Side-chain replacements in a nanobody against a Bacillales DUF4183 protein

The starting design was a 116-residue nanobody that lay across several strands and neighbouring loops of its target, a DUF4183 domain-containing protein from Bacillales. All structures and binding outcomes here were predicted by computation, not measured.

Target sequence, possibly one domain of the protein: MGLKIIKPTYEMGSKVVTAPVVTRFFHQTLEEKQAGDTIKVDVSDFLDDTGETPDELPELNMSNSYFNVYINGMLQMEDNFAYTAGEAGIGNLLITLPEESHIASGTPIILEVINYEPVVE

Starting nanobody: QLQLVESGGGLVQAGGSMRLSCAASGSIANDTIGWHRQAPGKQRELVAAILPDATYYDDSVKGRFTISRDNTKNTVYLQMNSLKVEDTAVYYCAREATKSNPGQFWGQGTQVTVSS

The two are predicted to dock like this:
Amino acid sequence: MGLKIIKPTYEMGSKVVTAPVVTRFFHQTLEEKQAGDTIKVDVSDFLDDTGETPDELPELNMSNSYFNVYINGMLQMEDNFAYTAGEAGIGNLLITLPEESHIASGTPIILEVINYEPVVE
Amino acid sequence: QLQLVESGGGLVQAGGSMRLSCAASGSIANDTIGWHRQAPGKQRELVAAILPDATYYDDSVKGRFTISRDNTKNTVYLQMNSLKVEDTAVYYCAREATKSNPGQFWGQGTQVTVSS
Repeated sequence: MGLKIIKPTYEMGSKVVTAPVVTRFFHQTLEEKQAGDTIKVDVSDFLDDTGETPDELPELNMSNSYFNVYINGMLQMEDNFAYTAGEAGIGNLLITLPEESHIASGTPIILEVINYEPVVE
Repeated sequence: QLQLVESGGGLVQAGGSMRLSCAASGSIANDTIGWHRQAPGKQRELVAAILPDATYYDDSVKGRFTISRDNTKNTVYLQMNSLKVEDTAVYYCAREATKSNPGQFWGQGTQVTVSS
């Protein structure tokens, strides 16, 4: 039985993994909106997962973040959104309605923010 | 890193007009650029934004302010007409985060003072 030579593998002494931090913000529209309208939802017009007004929209981590918008439970595919981090007055979500779309009064809007943070194990 | 530089601010009498410029260090043709302002003792607020296919105006400036973009100069303009004393603020331009481009970048600001 000869010596078995095993292919070398590289194992790092420390591992860096990414940990998602997910926050959700909930809004219900107050007015009907038409195609071409832009909706601004300020931080003060959101509720967080606990049903309380959030203090801020979080900063988006450079190259390690994204956000999703759900309108009436439907994940939106188009890039019709602008996100501004910050406290009330600064932090907001802009939503532009594309052609041939509208949003009825009382429509739920969910903003989901995903930030990945590096973790050294 | 995208850089934004505001210019065009200064002193103007109420009822007057002024144009602000936001010059970008790179292409902004498909970006969302916002103009924000911060009056003394108040929170910063978004007053206008230009998106690829839309514009936004706060109700306090609608009909008086016009945002536009010149992609050949990588510059966004804010034309401010019928200025009021309450328009006095430091005006900042920003590249807003979008789903495609989640980074946000701010300029240094330009002072606008409206005297009665």

Residues are numbered sequentially along each chain, not by an antibody scheme. In CDR3, A97 formed a backbone hydrogen bond with target Y83, E96 bonded to target T84, K99 lay against target F67 and F81, and both K99 and S100 bonded to target D79. In CDR2, Y56 covered target T38, K40 and L94, while the T55 backbone bonded to target T38. T32 in CDR1 rested on target A82. This design began as the current lead, the base and comparison for each variant until displaced.

T32A/A49R/T98R reduced predicted binding. R49 hydrogen-bonded to target T84 and N92, and R98 formed a salt bridge with target D79, but A32 scarcely reached target A82, and the contacts from L46 to target L94 and T55 to target T38 disappeared. The new polar bonds apparently did not repay the disruption.

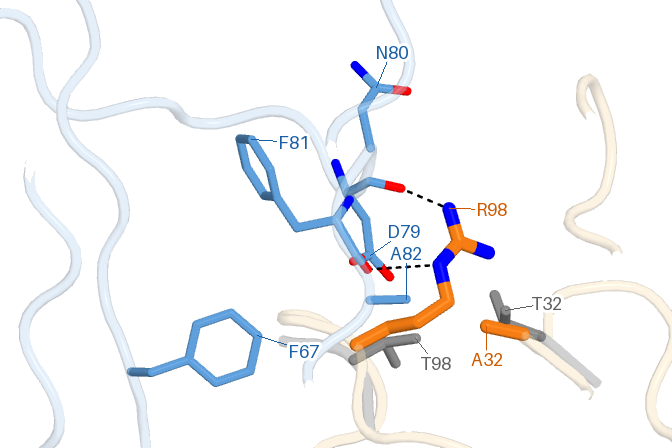
T98R and T32A beside target F67, D79, F81 and A82, with old side chains gray, new ones orange and target residues blue. In every panel, a dashed line is a polar contact in that particular model; the text follows the consensus of the predictions, so the two can differ.

Q104R weakened the modelled interaction. Arginine kept glutamine's packing on target T84 and added a bond to the target A85 backbone, while binder F105 left target M62. These small shifts did not clearly explain the decline.

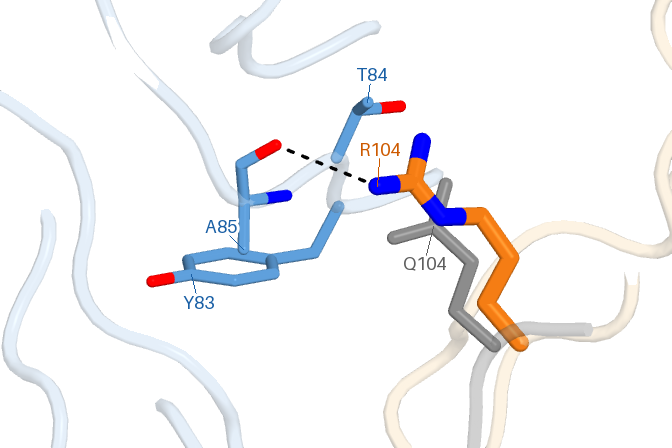
Q104R beside target Y83, T84 and A85.

With S100L/Q104V, predicted binding was essentially unchanged. Leucine traded serine's side-chain hydrogen bond to target D79 for packing and kept the backbone bond, while valine lost touch with target T84. Neither original side chain seemed indispensable.

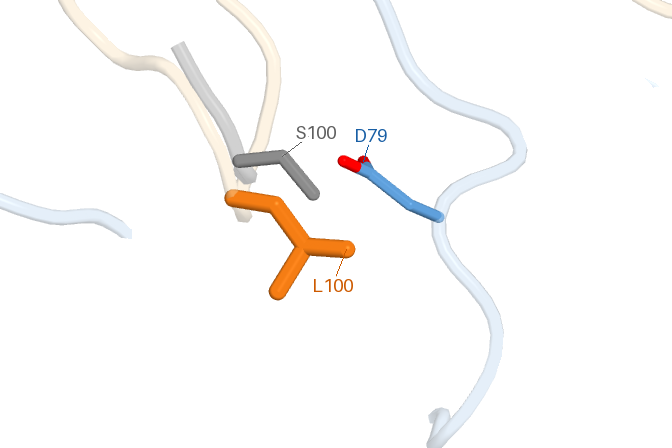
S100L next to target D79.

Y56W left predicted binding about the same. Tryptophan covered target T38, K40 and L94 as tyrosine had, suggesting that another aromatic ring could serve, although binder A54 and T55 lost their contacts.

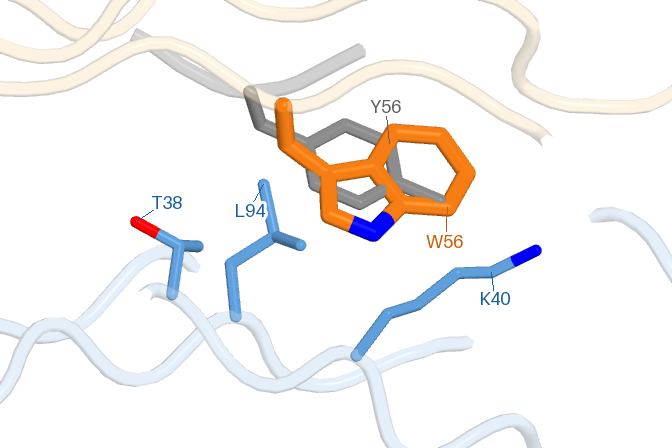
Y56W with target T38, K40 and L94.

A97K/K99Y/P102M greatly reduced predicted binding. The replacements altered the stretch that had held target Y83, F67 and F81, but the complex could not be modelled reliably, so no contacts could explain the drop.

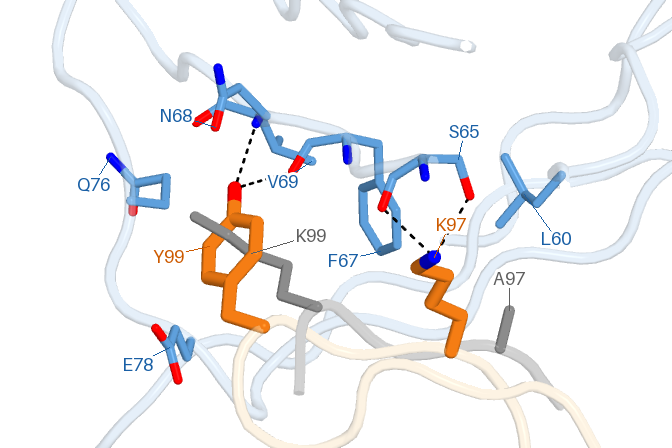
K99Y and A97K near target L60, F67, Q76 and E78.

The modelled interaction held roughly steady with P102L/Q104E/F105Y. Where proline had only grazed the surface, leucine lay against target L60, Y66 and F67. E104 added a bond to the target A85 backbone, and Y105 drew away from target M62, so gains and losses may have cancelled.

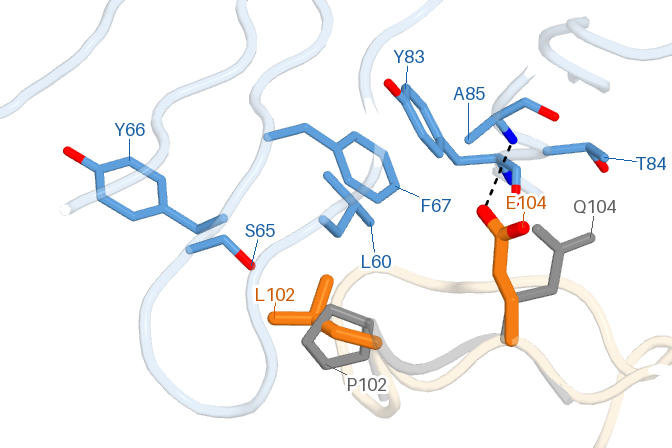
P102L and Q104E with target L60, Y66, F67, T84 and A85.

Predicted binding was reduced by Y56F/T98L. Phenylalanine retained tyrosine's packing partners, L98 remained as marginal as threonine, and binder K99 lost target F81. That loss may have mattered, but the two replacements' effects could not be separated.

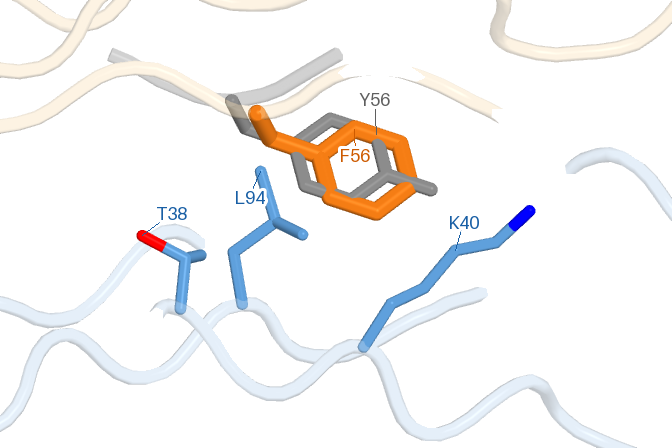
Y56F beside target T38, K40 and L94.

T98K/K99W made little difference to predicted binding. K98 hardly met the target, and W99 left lysine's site on target F67 and F81 for target Y66 and E78. New contacts elsewhere, including one from the S100 backbone to target E78, may have compensated.

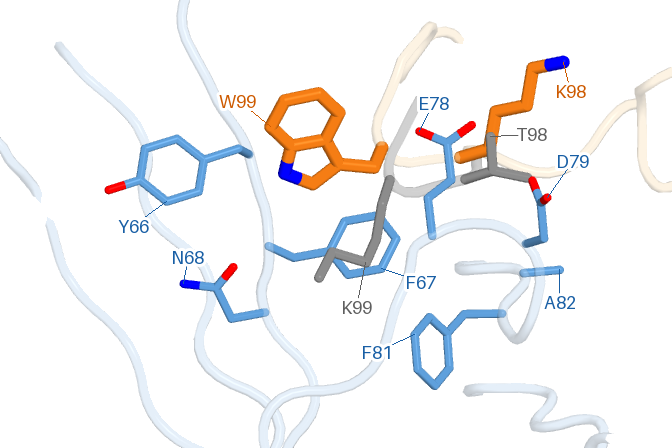
K99W and T98K near target Y66, F67, E78 and F81.

E96L improved predicted binding and became the current lead. Glutamate's hydrogen bond to target T84 gave way to leucine packing against target A82 and T84, and binder W106 gained contact with target I90. This strand surface presents methyl groups, which probably suited a hydrocarbon better than a charge that is costly to take out of water.

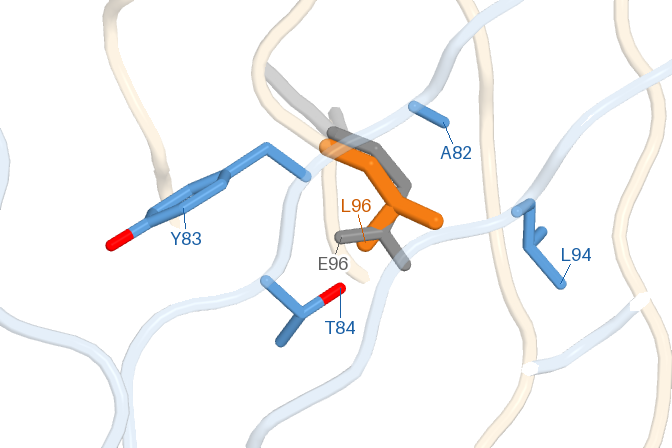
E96L with target A82, Y83, T84 and L94.

On that background, Y56T made the modelled interaction weaker. Threonine still met target T38 and L94 but fell short of target K40, and binder T55 lost its backbone bond. Y56W had lost the same bond without penalty, so the missing ring surface was the likelier cause.

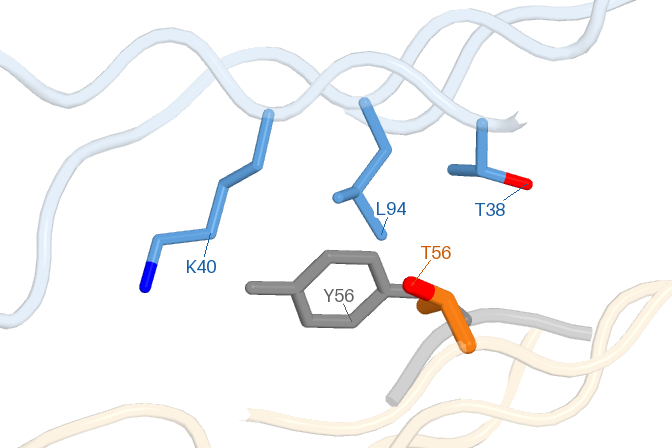
Y56T beside target T38, K40 and L94.

T32Y/P102I/Q104E strengthened the modelled interaction and joined E96L in the current lead. Y32 added packing on target F81 and a bond to the target D79 backbone, I102 extended proline's contact with target L60 to target S65, and binder T98 gained a bond to target D79. E104 kept the bond to target A85 that glutamine had by then acquired, but sat near the like charge of target E59. Broader packing plausibly helped, though no replacement was isolated.

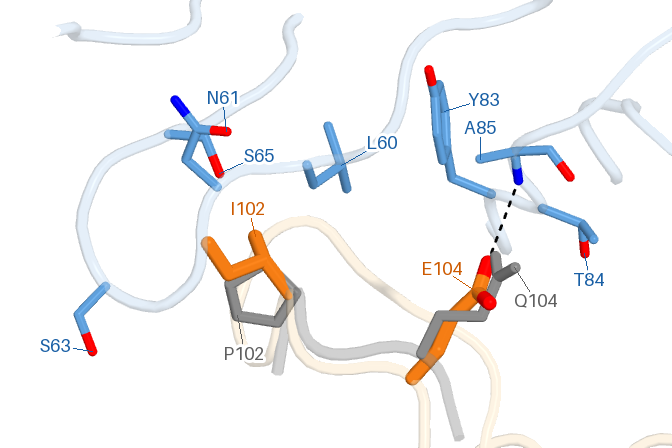
P102I and Q104E near target L60, S65, T84 and A85.

Y32T/K99L improved predicted binding, and both replacements passed into the current lead. The restored T32 touched only target A82, so tyrosine's extra contacts were not essential. L99 gave up lysine's bond to the target Q76 backbone but kept the packing on target F67, D79 and F81 and the backbone bond to target D79. An uncharged side chain may have suited the two phenylalanines better, although the gain belonged to the pair of replacements.

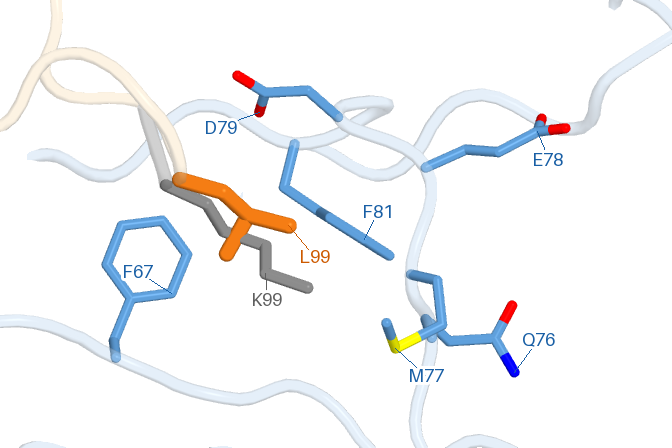
K99L with target F67, Q76, D79 and F81.

With Y56W/T98K, the modelled interaction got weaker. W56 additionally reached target I39, and K98 replaced threonine's hydrogen bond to target D79 with a salt bridge. However, binder L99 lost its hold on that aspartate and binder T55 lost its backbone bond. Since Y56W had been neutral in the starting design, lysine was the likelier burden.

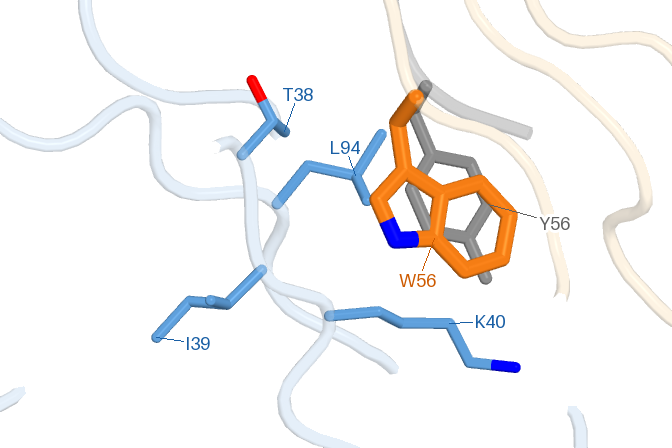
Y56W beside target T38, I39, K40 and L94.

L99Y reduced predicted binding. Tyrosine settled on target Y66 and E78, abandoning leucine's contacts with target F67, D79 and F81. The ring probably fitted that site less well, although a similar shift had been tolerated when T98K/K99W gained other contacts in the starting design.

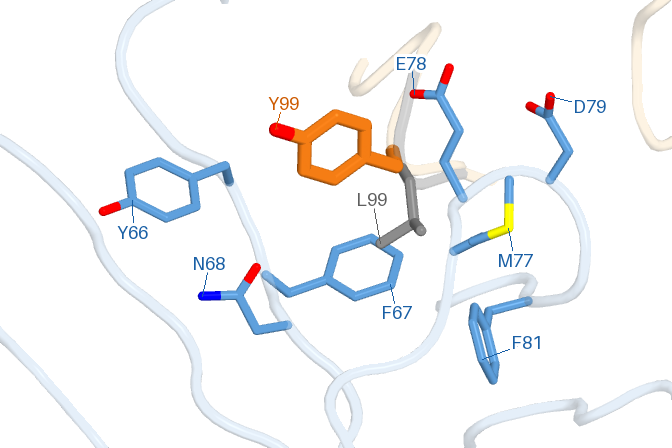
L99Y near target Y66, F67, E78, D79 and F81.

T55L/A97I/L99Y made the modelled interaction much weaker. L55 and I97 preserved their backbone bonds, and I97 added packing on target L60, F67 and Y83. Y99 stayed on target F67 and F81 but lost the bond to target D79, while framework Q43 lost its bond to target A88. The drop exceeded that for L99Y alone, suggesting a further cost at position 55 or 97.

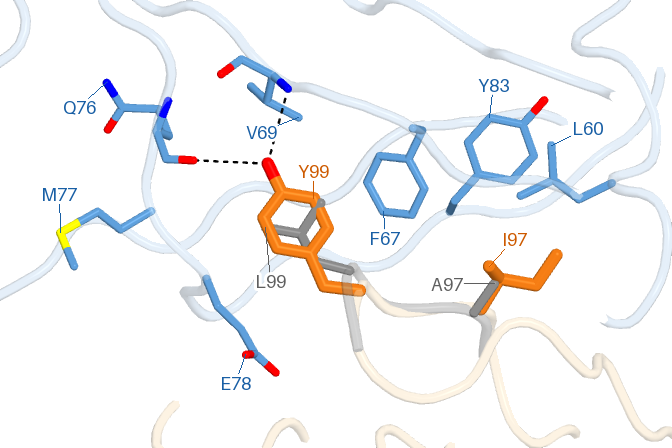
L99Y and A97I with target L60, F67, Q76, E78 and Y83.

Predicted binding was sharply reduced by A97Y. Tyrosine kept alanine's backbone bond with target Y83, packed against target L60 and Y83, and bonded to the target L60 backbone. The contacts alone did not explain the loss, but a bulky ring may have caused strain where the two backbones met.

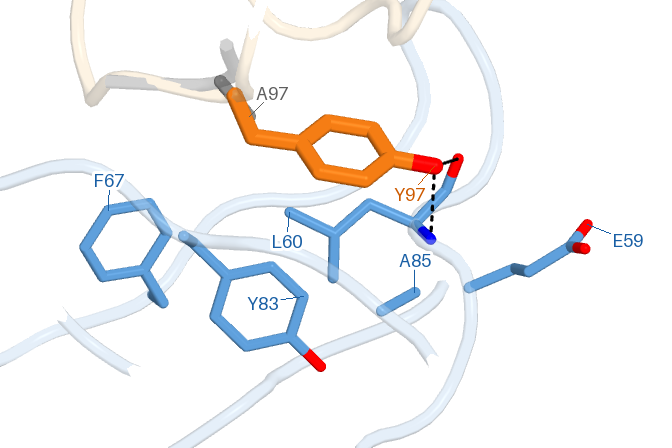
A97Y beside target L60, F67 and Y83.

L51Y/Y56T/L99E greatly weakened the modelled interaction. Y51 bonded to target T96, which leucine had only brushed, but T56 lost target K40 and L94. E99 brought a negative charge close to target D79, and binder positions 98 and 99 both lost their bonds to it. Repulsion probably compounded the cost already seen for Y56T.

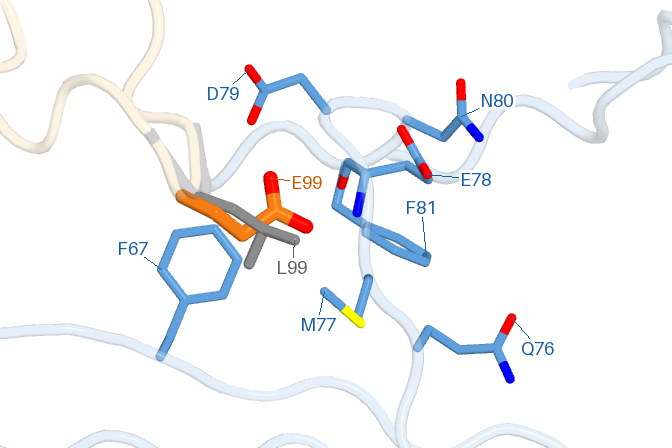
L99E near target F67, E78, D79 and F81.

T98R/L99H left predicted binding far lower. Arginine made only glancing contacts in place of threonine's bond to target D79, while histidine shifted to target Y66, E78 and the F67 backbone. Binder S100 also released target D79, so the pair appeared to dislodge this stretch of CDR3 from the aspartate.

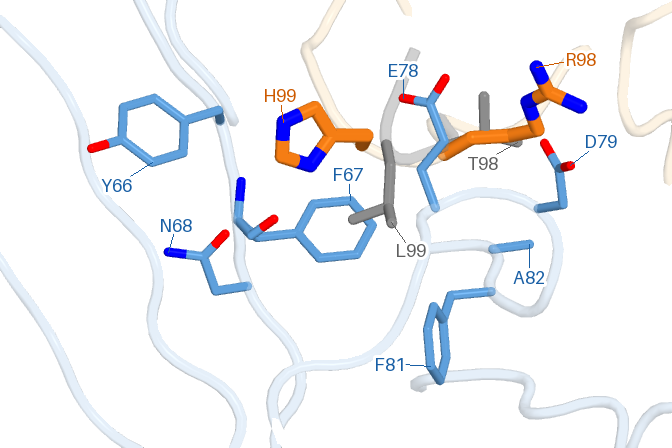
L99H and T98R with target Y66, F67, E78 and D79.

The best design overall was the lead reached with Y32T/K99L, which differed from the start by E96L/K99L/P102I/Q104E. Its predicted binding was greatly improved over the start, and its interface was modelled with confidence.

Final nanobody: QLQLVESGGGLVQAGGSMRLSCAASGSIANDTIGWHRQAPGKQRELVAAILPDATYYDDSVKGRFTISRDNTKNTVYLQMNSLKVEDTAVYYCARLATLSNIGEFWGQGTQVTVSS

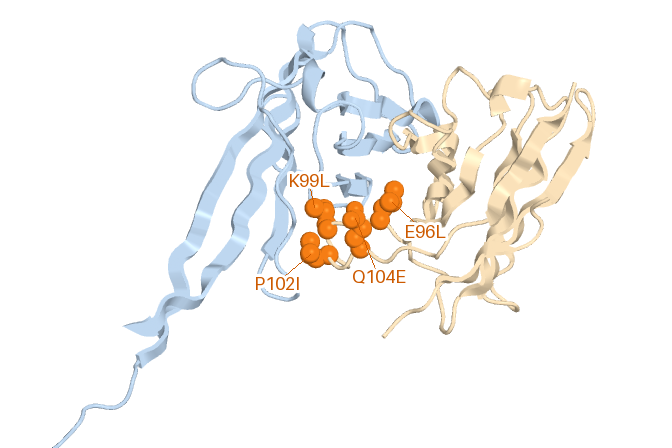
The whole final complex, with the target pale blue, the binder pale orange and side chains that differ from the start as orange spheres.

The predictions favored a CDR3 that combined aliphatic packing with backbone hydrogen bonds. Leucine at 96, against target A82, had the clearest individual support. Leucine at 99, on target F67 and F81, and isoleucine at 102, on target L60, S65, Y66 and F67, were favored only as parts of combined changes. Small alanine suited 97, where the backbone paired with target Y83, and residues 98 to 100 gathered around target D79. In CDR2, the models preferred tyrosine at 56, across target T38, K40 and L94, and tolerated tryptophan as a lone replacement. Glutamate at 104 was carried along without evidence of its own benefit.

The predictions disfavored tyrosine at 97 or 99, threonine at 56 and arginine at 104. Combined changes also cautioned against an acid at 99 and long basic residues at 98. Added hydrogen bonds and salt bridges often came with weaker modelled binding, especially when existing contacts were displaced.